The site to be covered on Protein VAC14 homolog is chemically mixed: a few hydrophobic side chains lie on helices among amides and charges, next to mostly polar loops. An antibody Fv has to bury the greasy parts without leaving polar groups short of partners. Every structure here, and every gain, loss or lack of change, is a computed estimate rather than a measurement.

Target sequence: MQIKHVIQTLSQEFALSQHPHSRKGGLIGLAACSIALGKDSGLYLKELIEPVLTCFNDADSRLRYYACEALYNIVKVARGAVLPHFNVLFDGLSKLAADPDPNVKSGSELLDRLLKVFVLGLRLYF

Starting Fv: VH: QVQLVQSGAELKKPGSSVKVSCKASGYTFTDNNINWVKQAPGQGLEWIGRIDPEEDETHYNQDFKDKATLTVDKSTNTAYMELSSLRSEDTAVYYCARYKKQALGDWGQGTLVTVSS VL: DIQMTQSPSTLSASVGDRVTITCKASENILSQLSWYQQKPGKAPKLLIYGISNLQTGVPSRFSGSGSGTDFTLTISSLQPDDFATYYCGQSLSIPYTFGQGTKVEVK

Co-folded model of the target and the binder:
Amino acid sequence: MQIKHVIQTLSQEFALSQHPHSRKGGLIGLAACSIALGKDSGLYLKELIEPVLTCFNDADSRLRYYACEALYNIVKVARGAVLPHFNVLFDGLSKLAADPDPNVKSGSELLDRLLKVFVLGLRLYF
Amino acid sequence: QVQLVQSGAELKKPGSSVKVSCKASGYTFTDNNINWVKQAPGQGLEWIGRIDPEEDETHYNQDFKDKATLTVDKSTNTAYMELSSLRSEDTAVYYCARYKKQALGDWGQGTLVTVSS
Amino acid sequence: DIQMTQSPSTLSASVGDRVTITCKASENILSQLSWYQQKPGKAPKLLIYGISNLQTGVPSRFSGSGSGTDFTLTISSLQPDDFATYYCGQSLSIPYTFGQGTKVEVK
Repeated sequence: MQIKHVIQTLSQEFALSQHPHSRKGGLIGLAACSIALGKDSGLYLKELIEPVLTCFNDADSRLRYYACEALYNIVKVARGAVLPHFNVLFDGLSKLAADPDPNVKSGSELLDRLLKVFVLGLRLYF
Repeated sequence: QVQLVQSGAELKKPGSSVKVSCKASGYTFTDNNINWVKQAPGQGLEWIGRIDPEEDETHYNQDFKDKATLTVDKSTNTAYMELSSLRSEDTAVYYCARYKKQALGDWGQGTLVTVSS
Repeated sequence: DIQMTQSPSTLSASVGDRVTITCKASENILSQLSWYQQKPGKAPKLLIYGISNLQTGVPSRFSGSGSGTDFTLTISSLQPDDFATYYCGQSLSIPYTFGQGTKVEVK
């Protein structure tokens, strides 16, 4: 079974489901898939992050929080491979930083600090 | 074989209300959100809101928050939209649609509501 | 709210022509873009979901492409059944929004 097919199933059938429990499971599954891929997660990063970023627009603040946690884990594993995706990640962060839910705001601050570590690290070497 | 069958056309006077029905068949009714869409004569599509038939949870376009009320009857697999305090600009065809796979995949045939004095 | 802008508003074409309709979102909508066909007096019909996925029963002459904010619906060889109005729609965030429509009519 191809890795891309597994990611697409987690996305289409779970993270993008209209049922909240399925969306939570999909977010957990996408993060777990990223962790299992390790360094290879960079090859599938668009497919991993896009369904998670979609959930940043969830009407349910708990799902927005789970999405932020999932993205944190994906970014942590991918490290510098996130750089080509910085604009879309930053746009997502900007939405969560303005979120009315304080738990979502707090999660966005952790993710912001993580992204800054990788961006600053790359710039210092180049 | 998914079908959404809507109630018939309505002619209403300003200030009255109307309740449009949308009977679903060919799938498990509680599996998918029902969305409602307005199309005024010669105009495009405007999303009104959605309802989760399992949780009875609703979300509305802010423009319709004080106009439309969405409900479901799980025992008859039927969704309802009630429009209150009708005005001439409420004249339109109203559609129900099933949300699945990130899109509105199945549509009712539409219900024309005409508001005229 | 996310605004969806289609172009052109009206397109005159002949059977056999390659038809291209574009849709622009006011902000990045990721892959949450769908295309609908509507004929007079009929409900809209879903053609494409998730930018490029053909709905079951939709002819292969229809295709979708694009990313982020810029999207395209292509009809490779226009057929008589394809004269209709086409809408793009986004489902990233509520309120869901649609383009203003593109009418494809006989040249």

Numbering is sequential along each chain. H: and L: mark the binder's heavy and light chains, and residues without a prefix belong to the target.

In the starting model, the heavy chain meets Gln12, Leu16, Gln18, His19 and Ala59. The light chain lies across Glu50, Leu53, Thr54 and Asn57, with a salt bridge from L:Glu27 to Lys95. Each step is compared with the parent sequence, meaning the best design up to that point.

## Step 1: H:33 and L:93

H:p.Asn33Asp/L:p.Ser93Thr is predicted to be strongly deleterious. In the parent sequence, H:Asn33 in CDR-H1 rests against Gln18 and L:Ser93 in CDR-L3 against Asn57. The variant has no reliable pose, so its contacts cannot be read. Burying a new charge or crowding in an extra methyl could each be costly. Neither swap is kept.

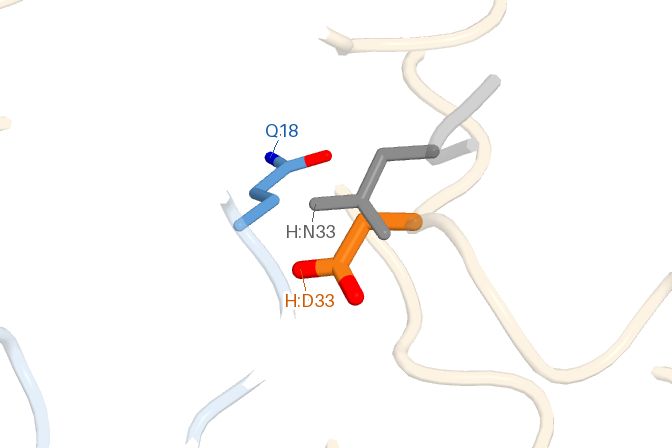
H:p.Asn33Asp beside Gln18, with the old side chain in gray, the new one in orange and the target in blue. In every panel, a dashed line is a polar contact in that particular model; the discussion ignores those that don't recur across predictions.

## Step 2: H:52 and L:93

H:p.Asp52Thr/L:p.Ser93Ala is predicted to improve binding. H:Asp52 in CDR-H2 has no consistent contact, while threonine just reaches Gln18. L:Ala93 still sits against Asn57, so that contact does not need a hydroxyl.

Nearby, H:Glu55 gains a hydrogen bond to His19 and contact with Pro20. Removing a charge from this acidic CDR may let it settle, though the two swaps cannot be credited separately. Both enter the parent sequence.

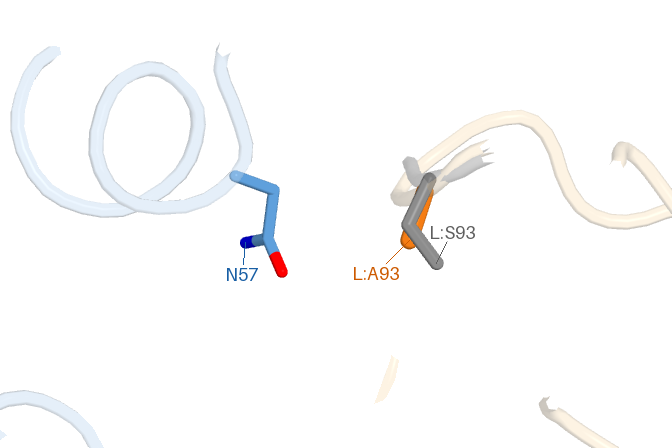
L:p.Ser93Ala next to Asn57.

## Step 3: H:33, L:30 and L:32

The predicted effect of H:p.Asn33Gly/L:p.Leu30Tyr/L:p.Gln32Met is about neutral. In CDR-L1, L:Leu30 touches Leu53, whereas the larger tyrosine also covers Thr54 and Val88. L:Gln32 only grazes Thr54, while methionine lies against both it and Leu16. Position H:33 stays marginal to Gln18, but H:Asn35 now hydrogen-bonds to that residue and H:Arg50 leans on it.

These gains may be cancelled by the costs. H:Arg50 comes close to the like-charged Arg23, L:Ser31 loses its hydrogen bond to Glu50, and L:Ala93 leaves Asn57. The parent sequence is unchanged.

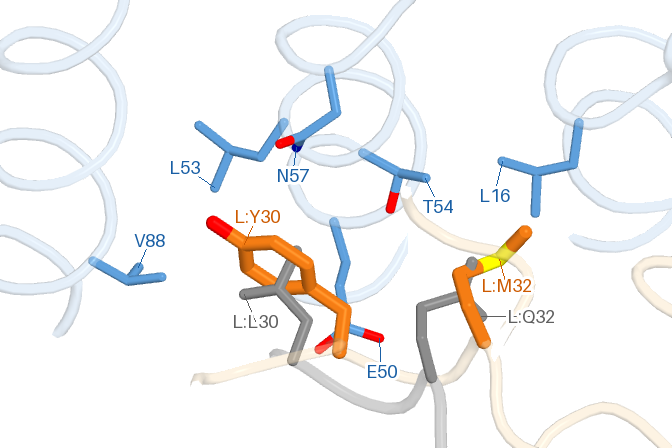
L:p.Leu30Tyr/L:p.Gln32Met with Leu16, Glu50, Leu53, Thr54, Asn57 and Val88.

## Step 4: H:102 and L:32

H:p.Gln102Leu/L:p.Gln32Met is predicted to impair binding severely. H:Gln102 in CDR-H3 lies against Leu16 and L:Gln32 skims Thr54, but the variant cannot be placed with confidence. Leucine looks a natural partner for Leu16, yet the pair removes two amides from a partly polar surface, which may be the cost. Both are dropped.

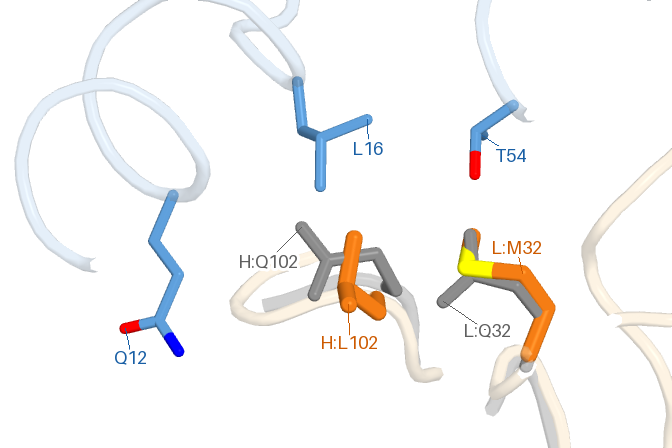
H:p.Gln102Leu/L:p.Gln32Met with Gln12, Leu16 and Thr54.

## Step 5: H:30 and H:102

For H:p.Thr30Val/H:p.Gln102Asn, the prediction is strongly deleterious. The backbone hydrogen bond from H:Thr30 in CDR-H1 to His19 fades to a faint contact with valine. Asparagine keeps the amide at H:102 but is one carbon shorter and hardly reaches Leu16. A new bond from H:Glu54 to His19 apparently fails to compensate, and the parent sequence stands.

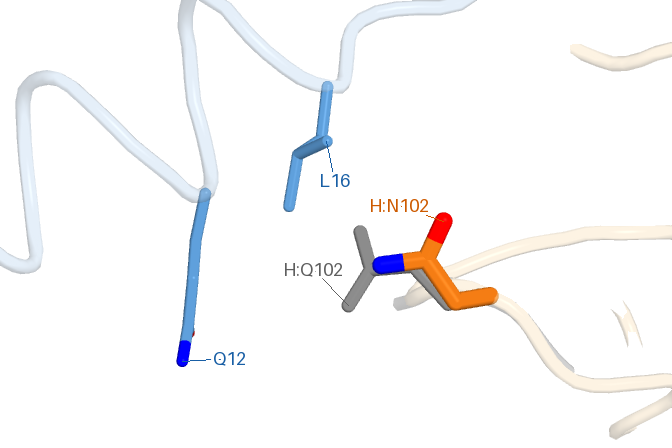
H:p.Gln102Asn near Gln12 and Leu16.

## Step 6: H:31 and L:30

A large loss of binding is predicted for H:p.Asp31Glu/L:p.Leu30His. H:Asp31 in CDR-H1 only brushes Gln18 and His19, while L:Leu30 makes a hydrophobic contact with Leu53. No dependable pose emerges afterwards. A polar imidazole may suit Leu53 poorly, but the longer acid could also be responsible. Neither goes forward.

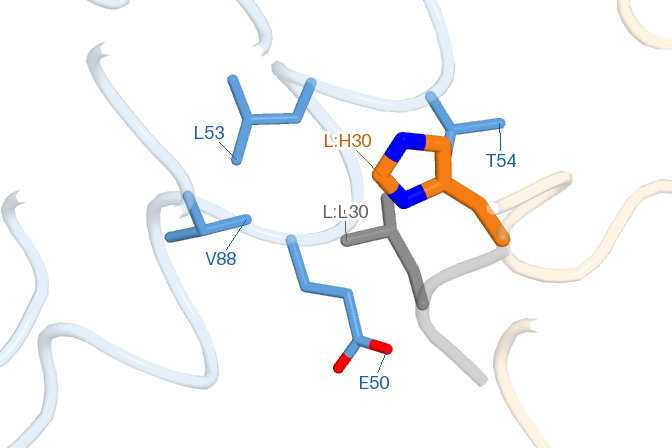
L:p.Leu30His with Glu50, Leu53, Thr54 and Val88.

## Step 7: H:33, L:30 and L:92

H:p.Asn33Gly/L:p.Leu30Tyr/L:p.Leu92Ala is predicted to be strongly beneficial. The pose shifts, and L:Tyr30 spreads over Glu50, Leu53, Thr54 and Val88, where leucine reached only Leu53. In CDR-L3, the contacts of L:Leu92 with Thr54 and Asn57 give way to a backbone hydrogen bond between L:Ala92 and Asn57.

H:Gly33 itself hardly meets Gln18, but H:Asn35 and H:Arg50 again engage it, perhaps using the vacated room. The gain comes despite H:Arg50 approaching Arg23, H:His59 easing off Ala59 and L:Ser31 losing its bond to Glu50.

Step 3 shares the glycine and tyrosine, so the difference lies in shrinking L:92, keeping L:Gln32, or both. Plausibly, a small side chain at L:92 lets the ring and backbone seat more closely. All three swaps join the parent sequence.

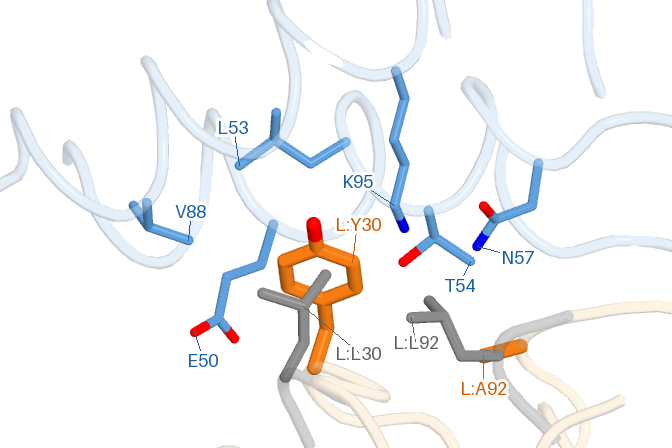
L:p.Leu30Tyr/L:p.Leu92Ala with Glu50, Leu53, Thr54, Asn57, Val88 and Lys95.

## Step 8: H:59 and H:102

H:p.His59Arg/H:p.Gln102Tyr is predicted to impair binding sharply. Arginine in CDR-H2 makes fuller contact with Ala59 than histidine does, and L:Ser31 regains its bond to Glu50. However, H:Gln102 in the current parent sequence hydrogen-bonds to Gln12 while lying against Gln12 and Leu16. Tyrosine keeps that packing without the bond, a possible reason for the loss. The pair is discarded.

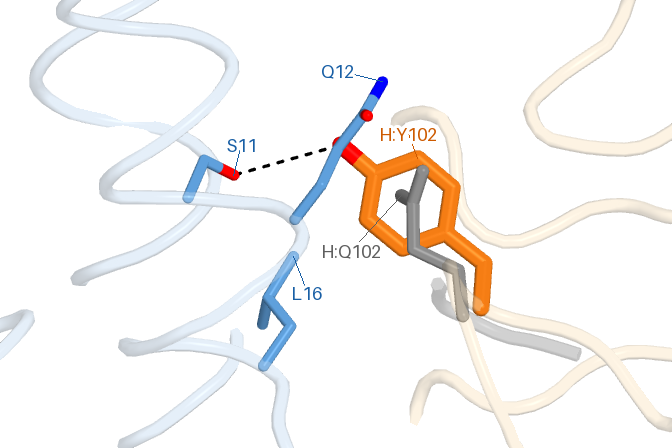
H:p.Gln102Tyr with Ser11, Gln12 and Leu16.

## Step 9: H:50 and H:99

With H:p.Arg50Ser/H:p.Tyr99Arg, predicted binding falls steeply. Serine in CDR-H2 removes the like-charge pairing with Arg23 but gives up most of the contact with Gln18. In CDR-H3, arginine retains H:Tyr99's hydrogen bond to the Leu16 backbone and its contact with Gln18, but loses Ser17.

H:Glu57 also moves clear of Asp60, and L:Ser31 bonds to Glu50. A close fit around Ser17 and Gln18 thus seems to matter more than tidier electrostatics. The parent sequence stays.

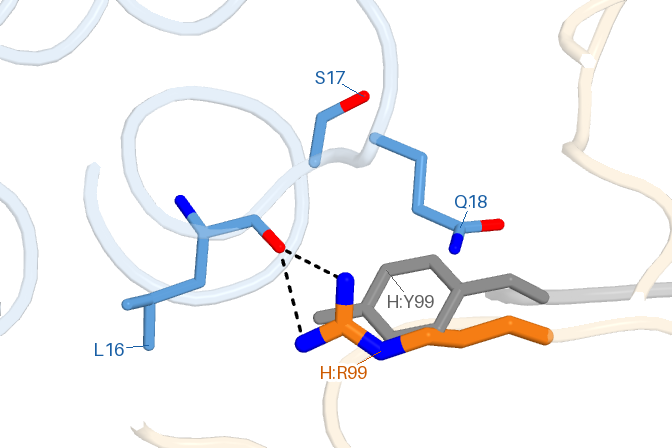
H:p.Tyr99Arg with Leu16, Ser17 and Gln18.

## Step 10: H:55 and L:96

H:p.Glu55Asp/L:p.Tyr96Arg is predicted to be highly deleterious. Both original residues hold the same target loop: H:Glu55 bonds to His19 and rests on His19 and Pro20, while L:Tyr96 in CDR-L3 bonds to Gln18. The variant yields no trustworthy pose. Shortening one partner and charging the other may loosen the loop from both sides. Neither swap is retained.

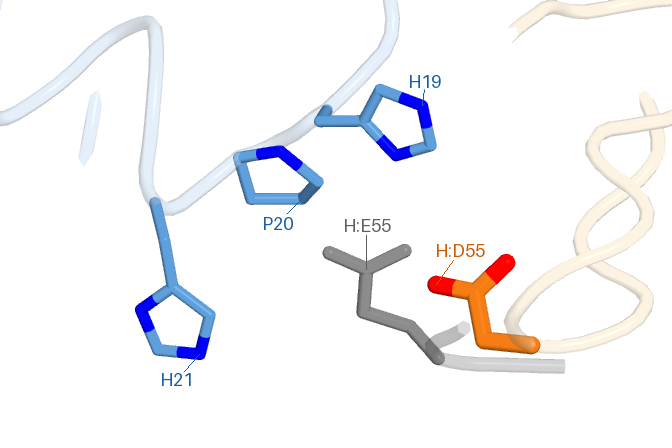
H:p.Glu55Asp with His19, Pro20 and His21.

## Step 11: H:55 and L:32

Binding is predicted to suffer badly from H:p.Glu55Asp/L:p.Gln32Ile. Aspartate loses the His19 bond and only skims Pro20, suggesting that the right charge is not enough without glutamate's reach. Isoleucine touches Leu16 and Thr54, as L:Gln32 already does.

H:Gln102 trades its original Gln12 bond for bonds to the backbone of Gln12 and Leu16, H:Lys101 loses its packing against Glu13, and H:Thr52 picks up His19. The rearranged variant is set aside.

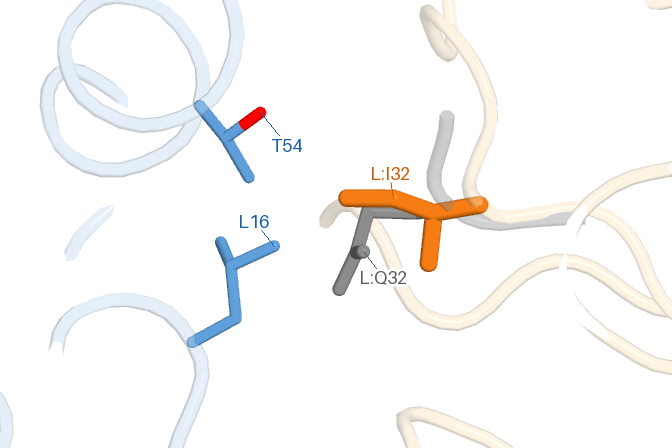
L:p.Gln32Ile with Leu16 and Thr54.

## Step 12: H:55 and H:102

H:p.Glu55Tyr/H:p.Gln102Pro is also predicted to impair binding heavily. Tyrosine finds no stable contact in place of glutamate's hold on His19 and Pro20. Proline stays against Gln12 and Leu16 but has no side-chain group to bond with Gln12.

H:Tyr99 slips off Ser17 and H:Lys101 off Glu13. New contacts, from H:Thr52 to His19 and the Gln18 backbone and from L:Ser31 to Lys46, seem a poor exchange. The parent sequence is kept.

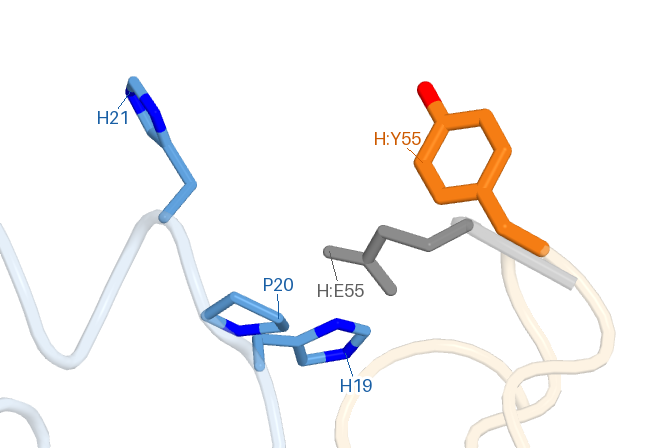
H:p.Glu55Tyr with His19, Pro20 and His21.

## Step 13: H:33, H:99 and L:94

The combination H:p.Gly33Asn/H:p.Tyr99Phe/L:p.Ile94Val is predicted to be very deleterious. No pose is convincing enough to interpret. Phenylalanine lacks the hydroxyl that probably bonds to the Leu16 backbone, and asparagine restores bulk beside Gln18. L:Ile94 in CDR-L3 only grazes Ala59, making it a less obvious suspect, though it cannot be cleared. None is carried forward.

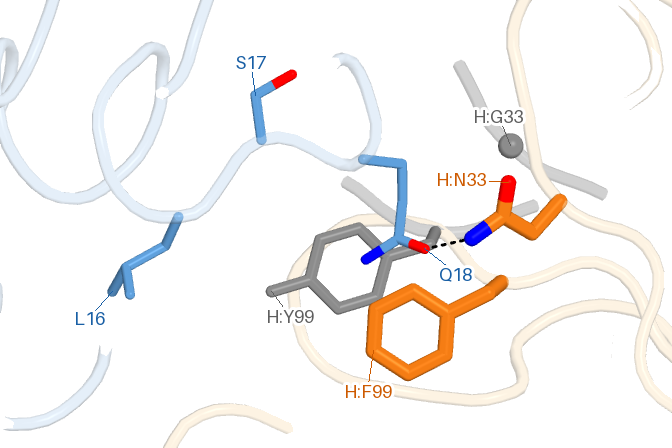
H:p.Tyr99Phe/H:p.Gly33Asn with Leu16, Ser17 and Gln18.

## Step 14: H:57 and L:53

H:p.Glu57Ser/L:p.Asn53Thr is predicted to impair binding, though less drastically. Serine in CDR-H2 removes the like charge near Asp60, and threonine in CDR-L2 loses a faint contact with Gln12. Neither new residue touches the target consistently. The contacts do not really explain the decline, and the parent sequence remains.

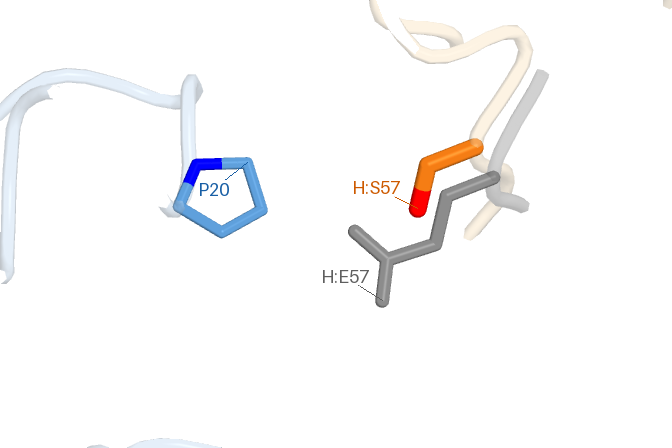
H:p.Glu57Ser shown with Pro20.

## Step 15: H:99, L:92 and L:93

H:p.Tyr99Gln/L:p.Ala92Asn/L:p.Ala93Ser comes out as strongly deleterious in the prediction. The binder no longer has a well-defined position on the target. Glutamine can hydrogen-bond but offers no ring to lay against Ser17 and Gln18, and larger, polar side chains may disturb the alanines' close approach to Asn57. All three are rejected.

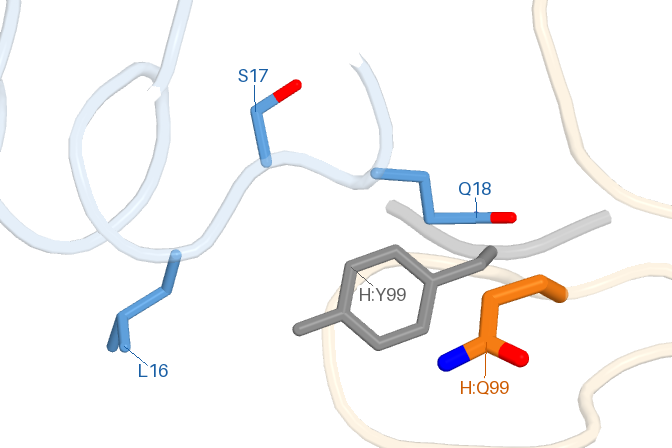
H:p.Tyr99Gln with Leu16, Ser17 and Gln18.

## Step 16: H:55, H:59 and L:32

H:p.Glu55Ile/H:p.His59Ser/L:p.Gln32Phe is predicted to weaken binding greatly. The pose is again uncertain. Isoleucine cannot reproduce glutamate's bond to His19, and phenylalanine may be too bulky for L:Gln32's place against Leu16 and Thr54. H:His59 has only a slight contact with Ala59 to lose. The parent sequence does not change.

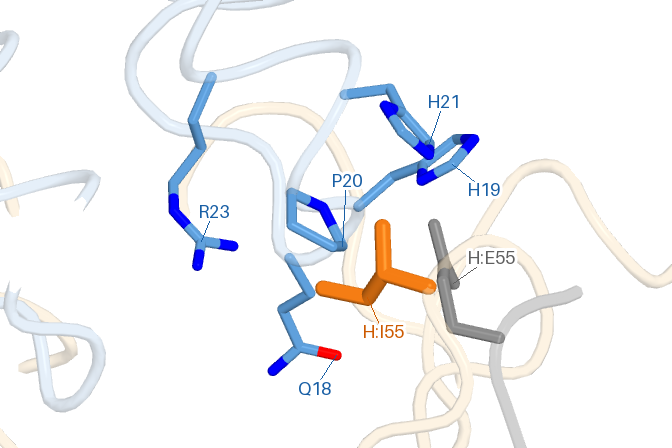
H:p.Glu55Ile, with the variant laid onto the parent sequence's pose, beside Gln18, His19, Pro20, His21 and Arg23.

## What the predictions favor

The best design is the one from step 7, carrying H:p.Asn33Gly/H:p.Asp52Thr/L:p.Leu30Tyr/L:p.Leu92Ala/L:p.Ser93Ala. It has a confidently modelled interface and is predicted to bind far better than the starting Fv.

Final Fv: VH: QVQLVQSGAELKKPGSSVKVSCKASGYTFTDNGINWVKQAPGQGLEWIGRITPEEDETHYNQDFKDKATLTVDKSTNTAYMELSSLRSEDTAVYYCARYKKQALGDWGQGTLVTVSS VL: DIQMTQSPSTLSASVGDRVTITCKASENIYSQLSWYQQKPGKAPKLLIYGISNLQTGVPSRFSGSGSGTDFTLTISSLQPDDFATYYCGQSAAIPYTFGQGTKVEVK

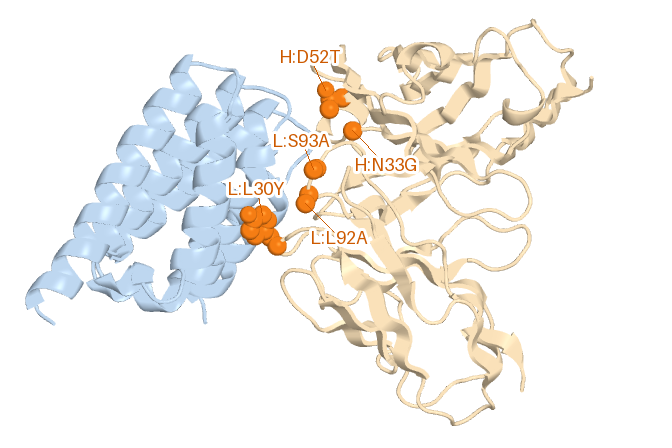
The whole final complex, with the target in pale blue, the binder in pale orange and side chains that differ from the start as orange spheres.

Since every step combines swaps, preferences at single positions are inferences. On the helical patch around Leu53, Thr54 and Val88, the predictions favor a broad aromatic side chain at L:30 together with small residues at L:92 and L:93, bringing the backbone up to Asn57. Salt bridges from L:Glu27 to Lys95 and H:Lys101 to Glu13 add to the modelled interface, though neither position is varied.

Around Gln12 and the Ser17 to Pro20 loop, the models favor side chains that both pack and hydrogen-bond: glutamine at H:102, tyrosine at H:99 and full-length glutamate at H:55. Gln18 is held by H:Asn35, L:Tyr96, H:Arg50 and H:Thr52, with glycine at H:33 apparently leaving room.

The predictions argue against shortening these polar side chains or trading them for purely hydrophobic ones, and they show no benefit from a greasier residue in place of L:Gln32. They also give no support to removing the like charges near Arg23 and Asp60 at the expense of fit.